The starting design is a 63-residue minibinder that lays two helices and an N-terminal loop against a strand and neighbouring loops of its target, the bacterial 16S rRNA methyltransferase RsmD. All structures and outcomes here are computed, not measured, and real binding may differ.

Target sequence: MRIIGGDAKGRRIHSPKRSKIRPTSDGIKESLFNILPEVSEKSFLDLFAGTGNVGIEALSRGASKVVFIEKNAVMANSIKRNLEEFGLSGKYEILTTEASKGIRQLQKRRERFDYLFADPPYEKGFIREIFQCIREGEMISSDGFVVIQHSIRENIEGTQTGTFVLTDQRKYGDTLLSFFNNTVKEKGTHI

Starting binder: QFAFYQPSLEQIRRAHRRWLRWLLRQLERAKGNPRRRRRIRAQIARSLGIEYRFYAAHRAANQ

Predicted complex (target, then binder):
Amino acid sequence: MRIIGGDAKGRRIHSPKRSKIRPTSDGIKESLFNILPEVSEKSFLDLFAGTGNVGIEALSRGASKVVFIEKNAVMANSIKRNLEEFGLSGKYEILTTEASKGIRQLQKRRERFDYLFADPPYEKGFIREIFQCIREGEMISSDGFVVIQHSIRENIEGTQTGTFVLTDQRKYGDTLLSFFNNTVKEKGTHI
Amino acid sequence: QFAFYQPSLEQIRRAHRRWLRWLLRQLERAKGNPRRRRRIRAQIARSLGIEYRFYAAHRAANQ
């Protein structure tokens, strides 16, 4: 897999040979970044980062900050090595921890993100867990997005999503990308 | 205490209205790019379909 756009366009993202992680295809990744609003100068959370394919692409396209959450230490080290090789100007942090723990750490630090992408293991209840963790909406900016890559067999429309509203969905074989807008109000809009 | 964890009808309307407004701006910025305009129109159609399904489900639950 390779970087499709931005400052590191055309460079290969290296991953461990024995990885059982299913990488986001180049076609799905291109579609994702064509659907999302501009990521330049935006902050991005890559939850269940795997190879970091999506978060690295966001950095290449000018994201100001990307946080990667990946519980597998071998995969997390691979993300680090790729980012060091590419020398991208955006800031990054890699949290080698479970997704829910990483979200709670970021919430304690009052970290906010414009975009959250998650490609969890399919059909394991992680979608519900993600939305339970973020349902208050404050971790995601008021004009921000949550994007979930998931199996067509997962009932996203029946899942409680708090302040997040499904506004788009794209199908790629047996995989869906589901896009959620945040409805949390901005506090203190008097400028 | 709050017992409701699903988006409200007003949250759904606001989210889809804001998203549609953004998509219409992208459509205007894509003048001269027929391929991009087709993609954006498809996004609009998908979003409207999703919103319709939410309203239909809400009506069914209240009947």
């Amino acid at each position: 897999m390779r970087i499709i756009g931005g400052d590191a366009k055309g460079r290969r993202i290296h991953s461990p040979k024995r990885s059982k992680i299913r990488p986001t295809s180049d076609g799905i990744k291109e579609s994702l970044f064509n659907i999302l609003p501009e990521v330049s100068e935006k902050s991005f959370l890559d939850l269940f980062a795997g190879t970091g394919n999506v978060g690295i692409e966001a950095l290449s396209r000018g994201a100001s900050k990307v946080v990667f959450i990946e519980k597998n230490a071998v995969m997390a080290n691979s993300i680090k090595r790729n980012l060091e090789e590419f020398g991208l100007s955006g800031k990054y942090e890699i949290l080698t921890t479970e997704a829910s723990k990483g979200i709670r750490q970021l919430q304690k630090r009052r970290e906010r993100f414009d975009y959250l992408f998650a490609d969890p293991p399919y059909e394991k209840g992680f979608i519900r867990e993600i939305f339970q963790c973020i349902r208050e909406g404050e971790m995601i900016s008021s004009d921000g997005f949550v994007v979930i890559q998931h199996s067509i067999r997962e009932n996203i429309e029946g899942t409680q999503t708090g302040t997040f509203v499904l506004t788009d969905q794209r199908k790629y074989g047996d995989t869906l990308l589901s896009f959620f807008n945040n409805t949390v109000k901005e506090k203190g809009t008097h400028i | 205490q709050f017992a409701f964890y699903q988006p409200s009808l007003e949250q759904i309307r606001r989210a889809h209205r804001r998203w549609l407004r953004w998509l219409l701006r992208q459509l205007e910025r894509a003048k001269g790019n027929p391929r991009r305009r087709r993609r954006i129109r498809a996004q609009i159609a998908r979003s409207l379909g999703i919103e319709y399904r939410f309203y239909a489900a809400h009506r069914a639950a209240n009947q």

The binder's first helix covers target V165, T167 and F145, while its second follows target L166 to R170. Each step changes the incumbent, the best binder so far.

Q: What does Y5F+Q11A do?

A: Binder Y5 touches target R135 and shares a backbone hydrogen bond with G162, while binder Q11 hydrogen-bonds to target T183. The pair is predicted to be tolerated, and the incumbent stays. F5 moves to target E136 and A11 only grazes T183, so the original bonds seem dispensable.

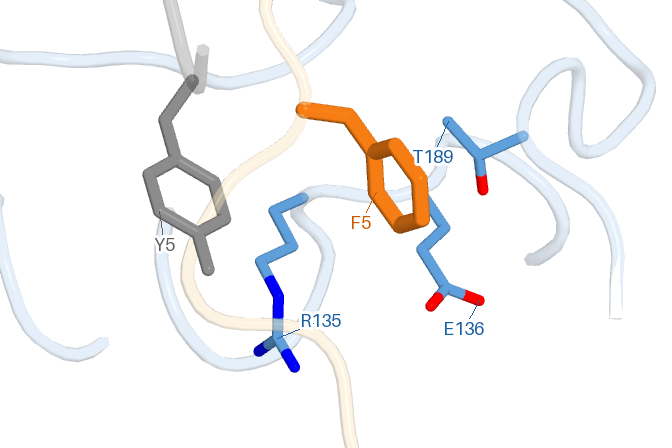
Y5F near target R135, E136 and T189, with the old binder overlaid on the new pose (old side chain gray, new orange, target blue). In every panel, a dashed line is a polar contact in that particular model; the description keeps to bonds found in a majority of the models.

Q: How does Q11V+H16F fare?

A: Binder Q11 bonds to target T183; binder H16 rests on target T167 and hydrogen-bonds to the L166 backbone. Predicted binding is about the same, so neither change is kept. V11 meets target T183 and F16 covers V165 and T167, perhaps offsetting the lost bonds with nonpolar contact.

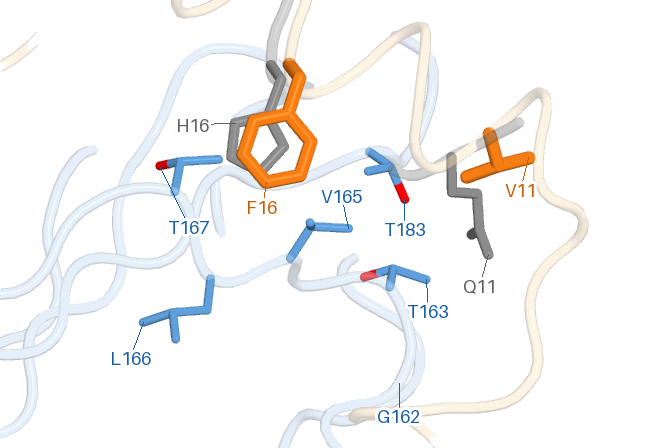
Q11V and H16F beside target V165, L166, T167 and T183.

Q: What about W19Q+Q43M+I50H?

A: Binder W19 covers target P37, F145 and T167, Q43 skims target I35 and D168, and I50 lies against target L166 and D168. The step is predicted to weaken binding greatly and is dropped. The variant cannot be placed reliably, plausibly because two hydrophobic contacts turn polar together.

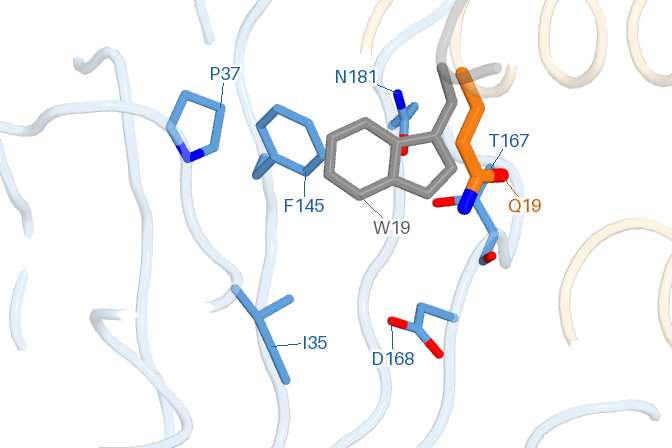
W19Q laid onto the earlier pose, near target P37, F145 and T167.

Q: What follows from W22E+S47T?

A: Binder W22 touches target P37, and S47 hydrogen-bonds to the target's T167 backbone. This is a better predicted binder and becomes the incumbent. Both replacements keep those contacts. Elsewhere, binder Q11, R14 and F54 gain target G162, K185 and V165 respectively, while binder I12 leaves V165. A subtle reseating may explain the gain, which cannot be assigned to either change.

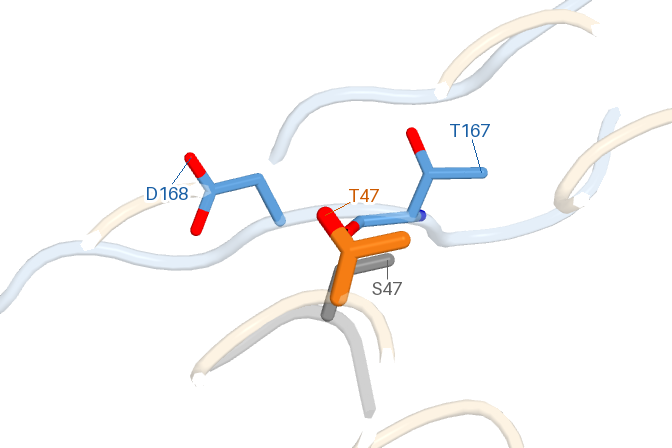
S47T beside target T167 and D168.

Q: What happens with R39N+Q43F+T47Q?

A: Binder R39 and Q43 touch target N34 and I35 respectively, and T47 bonds to the target's T167 backbone. The combination is predicted to be severely damaging and is discarded. No dependable pose emerges; the larger side chains at 43 and 47 may crowd the interface.

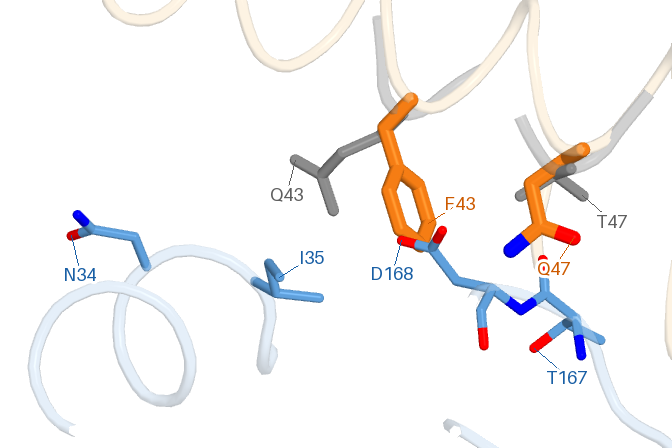
Q43F and T47Q laid onto the earlier pose, near target N34, I35, T167 and D168.

Q: Where does F4E+Q6M+R14Y lead?

A: Binder F4 and Q6 currently lack steady contacts. Binder R14 bonds to the target's T183 backbone but lies against positively charged K185. The step is predicted to strengthen binding, and all three changes carry forward. Y14 rests on target T183, K185 and I191, E4 brushes target Q160, and M6 stays free. Relief of charge repulsion may help, although binder R18 loses its bond to target N182.

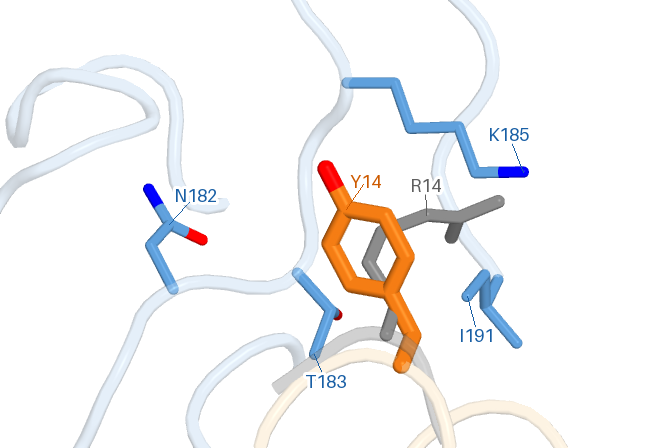
R14Y among target N182, T183, K185 and I191.

Q: What is the effect of Y5G+H16S?

A: Binder Y5 now touches target G158 and Q160, and H16 holds target L166 and T167. Predicted binding hardly shifts, and the incumbent remains. Both small replacements make only glancing contact, suggesting that neither ring is essential.

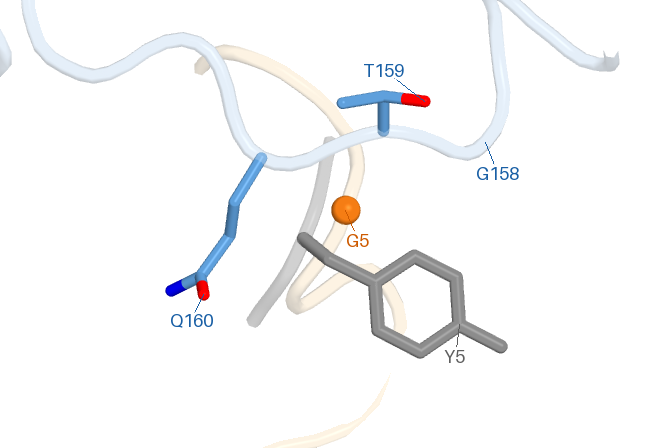
Y5G beside target G158, T159 and Q160.

Q: How does W19V+E22Y+A57R compare?

A: Binder W19 touches target P37, F145, T167 and N181, E22 grazes P37, and A57 has no steady partner. These changes are predicted to be advantageous and give the new incumbent. V19 keeps all but target P37, which Y22 now covers, and R57 hydrogen-bonds to the target's E157 backbone. Binder Y5 and R18 also bond to target G162 and N182 respectively. Sharing the hydrophobic patch between two residues may help, as may the added bonds.

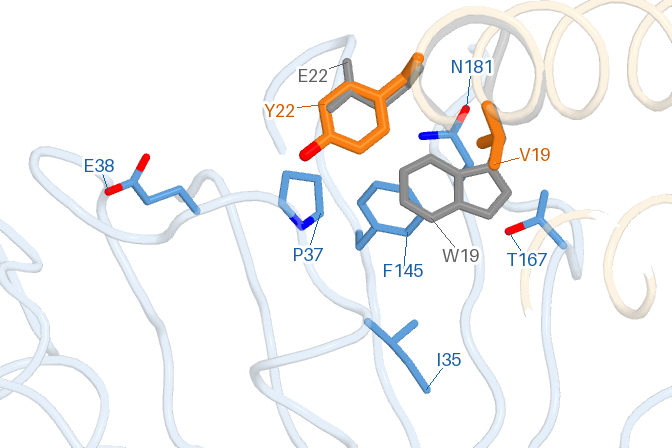
W19V and E22Y near target P37, F145, T167 and N181.

Q: What does A15R+R46K bring?

A: Binder A15 sits against target V165, and R46 forms a salt bridge with target D168 beside R170. The result is a far poorer predicted binder and is set aside. Its placement is uncertain. Since lysine preserves the charge at 46, arginine crowding the alanine site is the likelier cause, though this is not isolated.

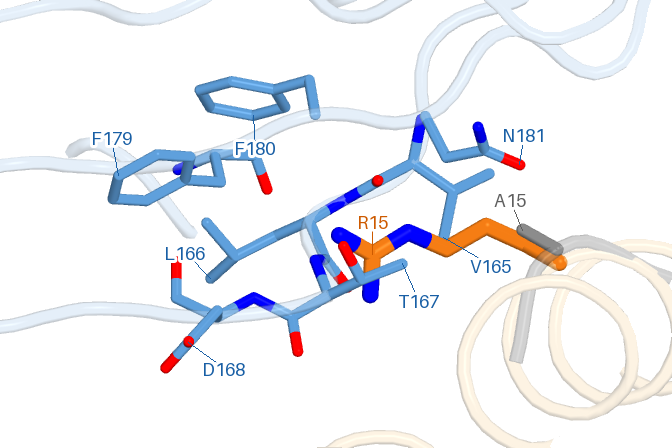
A15R laid onto the earlier pose, near target V165, T167, F179 and N181.

Q: And A15N+R39S+R46E?

A: Binder A15 meets target V165, R39 skims target N34, and R46 pairs with target D168. Binding is predicted to weaken sharply, so the incumbent stands. No reliable arrangement is found. Glutamate could repel target D168, and asparagine may fit poorly at binder position 15.

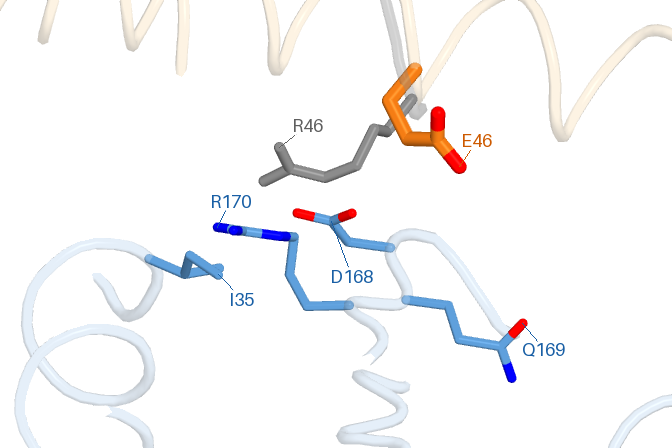
R46E laid onto the earlier pose, near target D168, Q169 and R170.

Q: What comes of H16F+R18K+Q26R?

A: Binder H16 bonds to target L166, R18 bonds to the target's S142 and N182 backbones, and Q26 has no lasting contact. The changes are predicted to be neutral and are not kept. F16 retains only target T167, K18 keeps both bonds and adds target N181, and R26 bonds to the target's N34 backbone. Gains and losses may cancel.

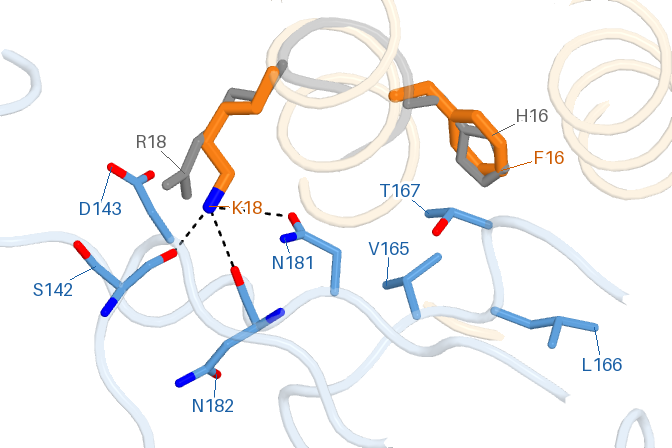
R18K and H16F near target S142, T167, N181 and N182.

Q: How does E4L+Y5N turn out?

A: Binder E4 hydrogen-bonds to target N155, while Y5 touches target T159 and Q160 and bonds to G162. This is an equivalent predicted binder, leaving the incumbent in place. L4 bonds through its backbone to target Q160, and N5 to the target's G158 backbone. The loop appears able to trade partners.

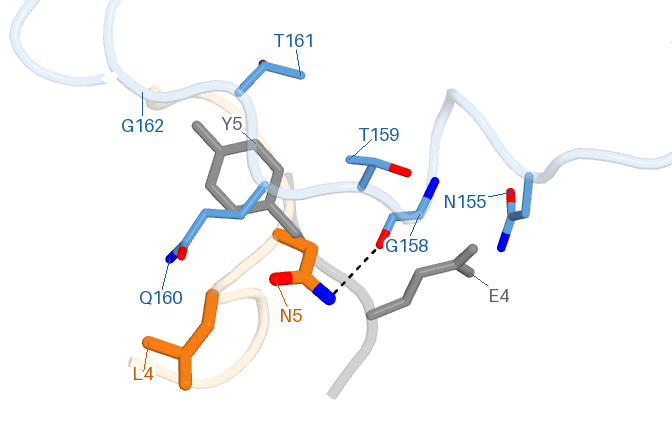
E4L and Y5N near target N155, G158, Q160 and G162.

Q: What about V19R+Q43R+Y52D?

A: Binder V19 contacts target F145, T167 and N181, Q43 bonds to the target's I35 backbone, and Y52 has no steady partner. The step is predicted to weaken binding and is dropped. R19 gains a salt bridge with target D168 but leaves F145 and N181, and R43 touches target I35 without the bond. The new charge pair probably cannot repay those losses.

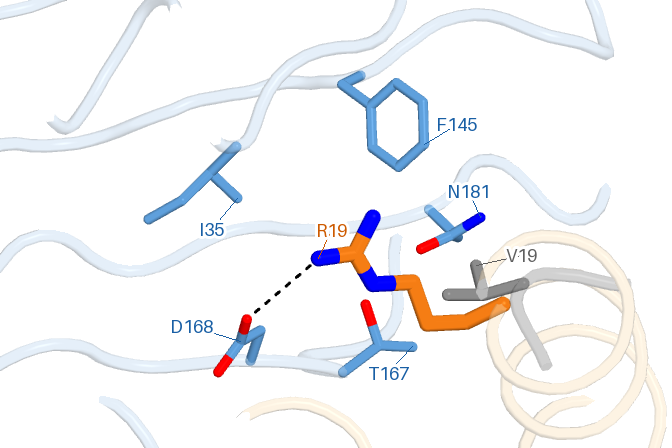
V19R near target F145, T167, D168 and N181.

Q: What does Q11W+H16M do?

A: Binder Q11 and H16 bond to the backbones of target G162 and L166 respectively. The pair is predicted to be highly damaging and is rejected. No trustworthy pose is available to explain why. Earlier designs accepted alanine or valine at 11 and phenylalanine or serine at 16, so tryptophan's bulk is more suspect than the lost bonds.

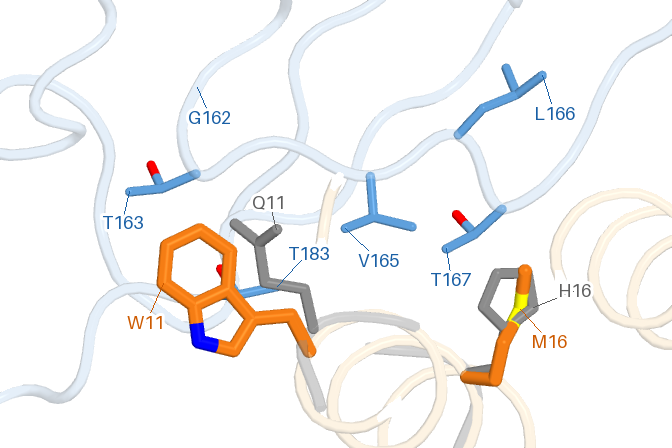
Q11W and H16M near target G162, L166, T167 and T183.

Q: How does H16V+R39T+I50T fare?

A: Binder H16 holds target L166 and T167, R39 brushes target N34, and I50 spans target L166 to D168. A much poorer predicted binder results, and the incumbent stays. V16 and T39 lack steady contacts, and T50 keeps only target T167. Reduced coverage of the strand by both helices is a plausible cause.

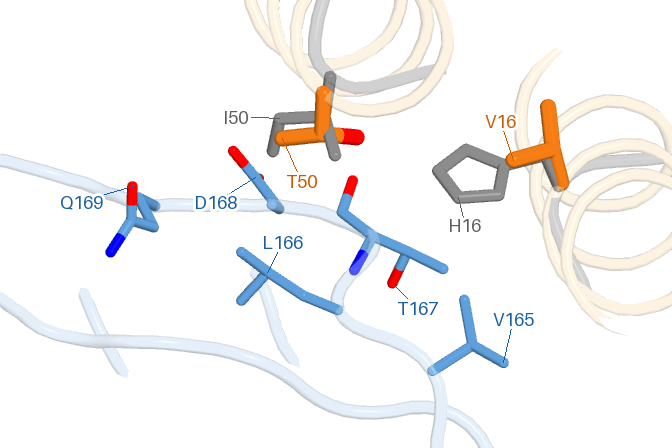
I50T and H16V along target V165 to Q169.

Q: What happens with R39M+R46H+F54Y?

A: Binder R39 grazes target N34, R46 pairs with target D168, and F54 touches target L166. The set is predicted to be damaging and is not adopted. M39 settles against target N34, and Y54 adds target V165 and a bond to the L166 backbone, but H46 keeps only target R170. Losing the salt bridge probably outweighs the additions.

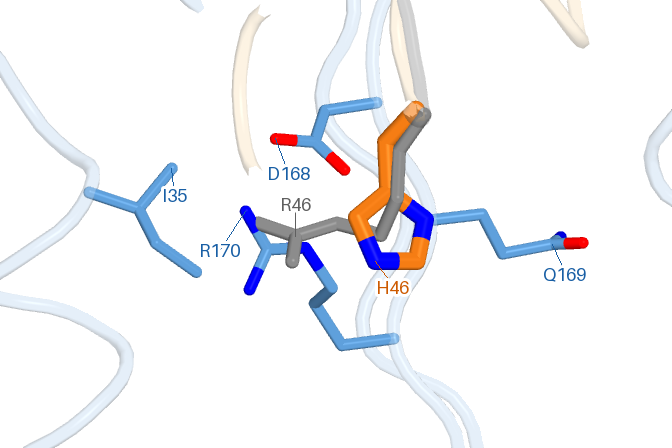
R46H near target D168, Q169 and R170.

Q: What follows from Y5R+Y14R+A15S?

A: Binder Y5 contacts target T159, Q160 and G162, Y14 covers target T183 and K185, and A15 meets target V165. The step is predicted to weaken binding greatly and is discarded. R5 shifts to target R135, R14 loses steady contact, and binder Q11 and R57 lose their bonds to the target backbone. S15 adds a bond to target N181, apparently too little to compensate.

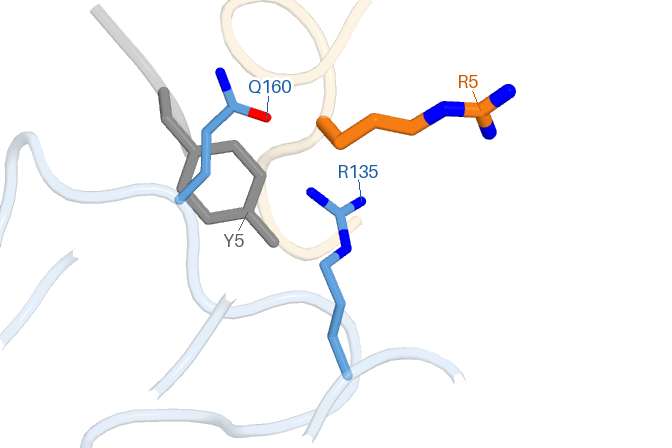
Y5R near target R135 and Q160, with the old binder overlaid on the new pose.

The best design overall carries F4E+Q6M+R14Y+W19V+W22Y+S47T+A57R. It is a far better predicted binder than the start, with a confidently modelled interface.

Final binder: QFAEYMPSLEQIRYAHRRVLRYLLRQLERAKGNPRRRRRIRAQIARTLGIEYRFYARHRAANQ

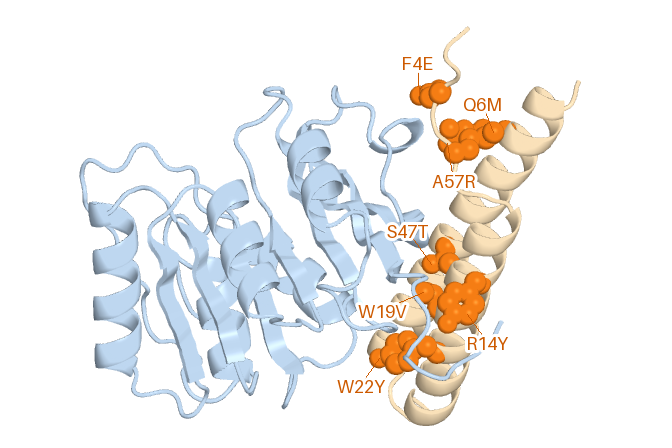
The final complex, with the target pale blue, the binder pale orange and side chains that differ from the start as orange spheres.

The predictions favor nonpolar coverage of the target strand and its surroundings: binder A15 on target V165, V19 on target F145 and T167, I50 across target L166 to D168, and Y22 on target P37. Around this core, they favor binder R46 paired with target D168, an uncharged aromatic at 14 beside target K185, and hydrogen-bond donors at binder 18, 43, 47 and 57 facing the target backbone. Binder positions 4, 5, 11 and 16 accept some variety.

Because changes always came in groups, individual preferences remain inferences. With that caution, the predictions argue against enlarging binder A15, putting polar residues at 19 or 50, replacing R46, or adding much bulk at 11, 43 or 47.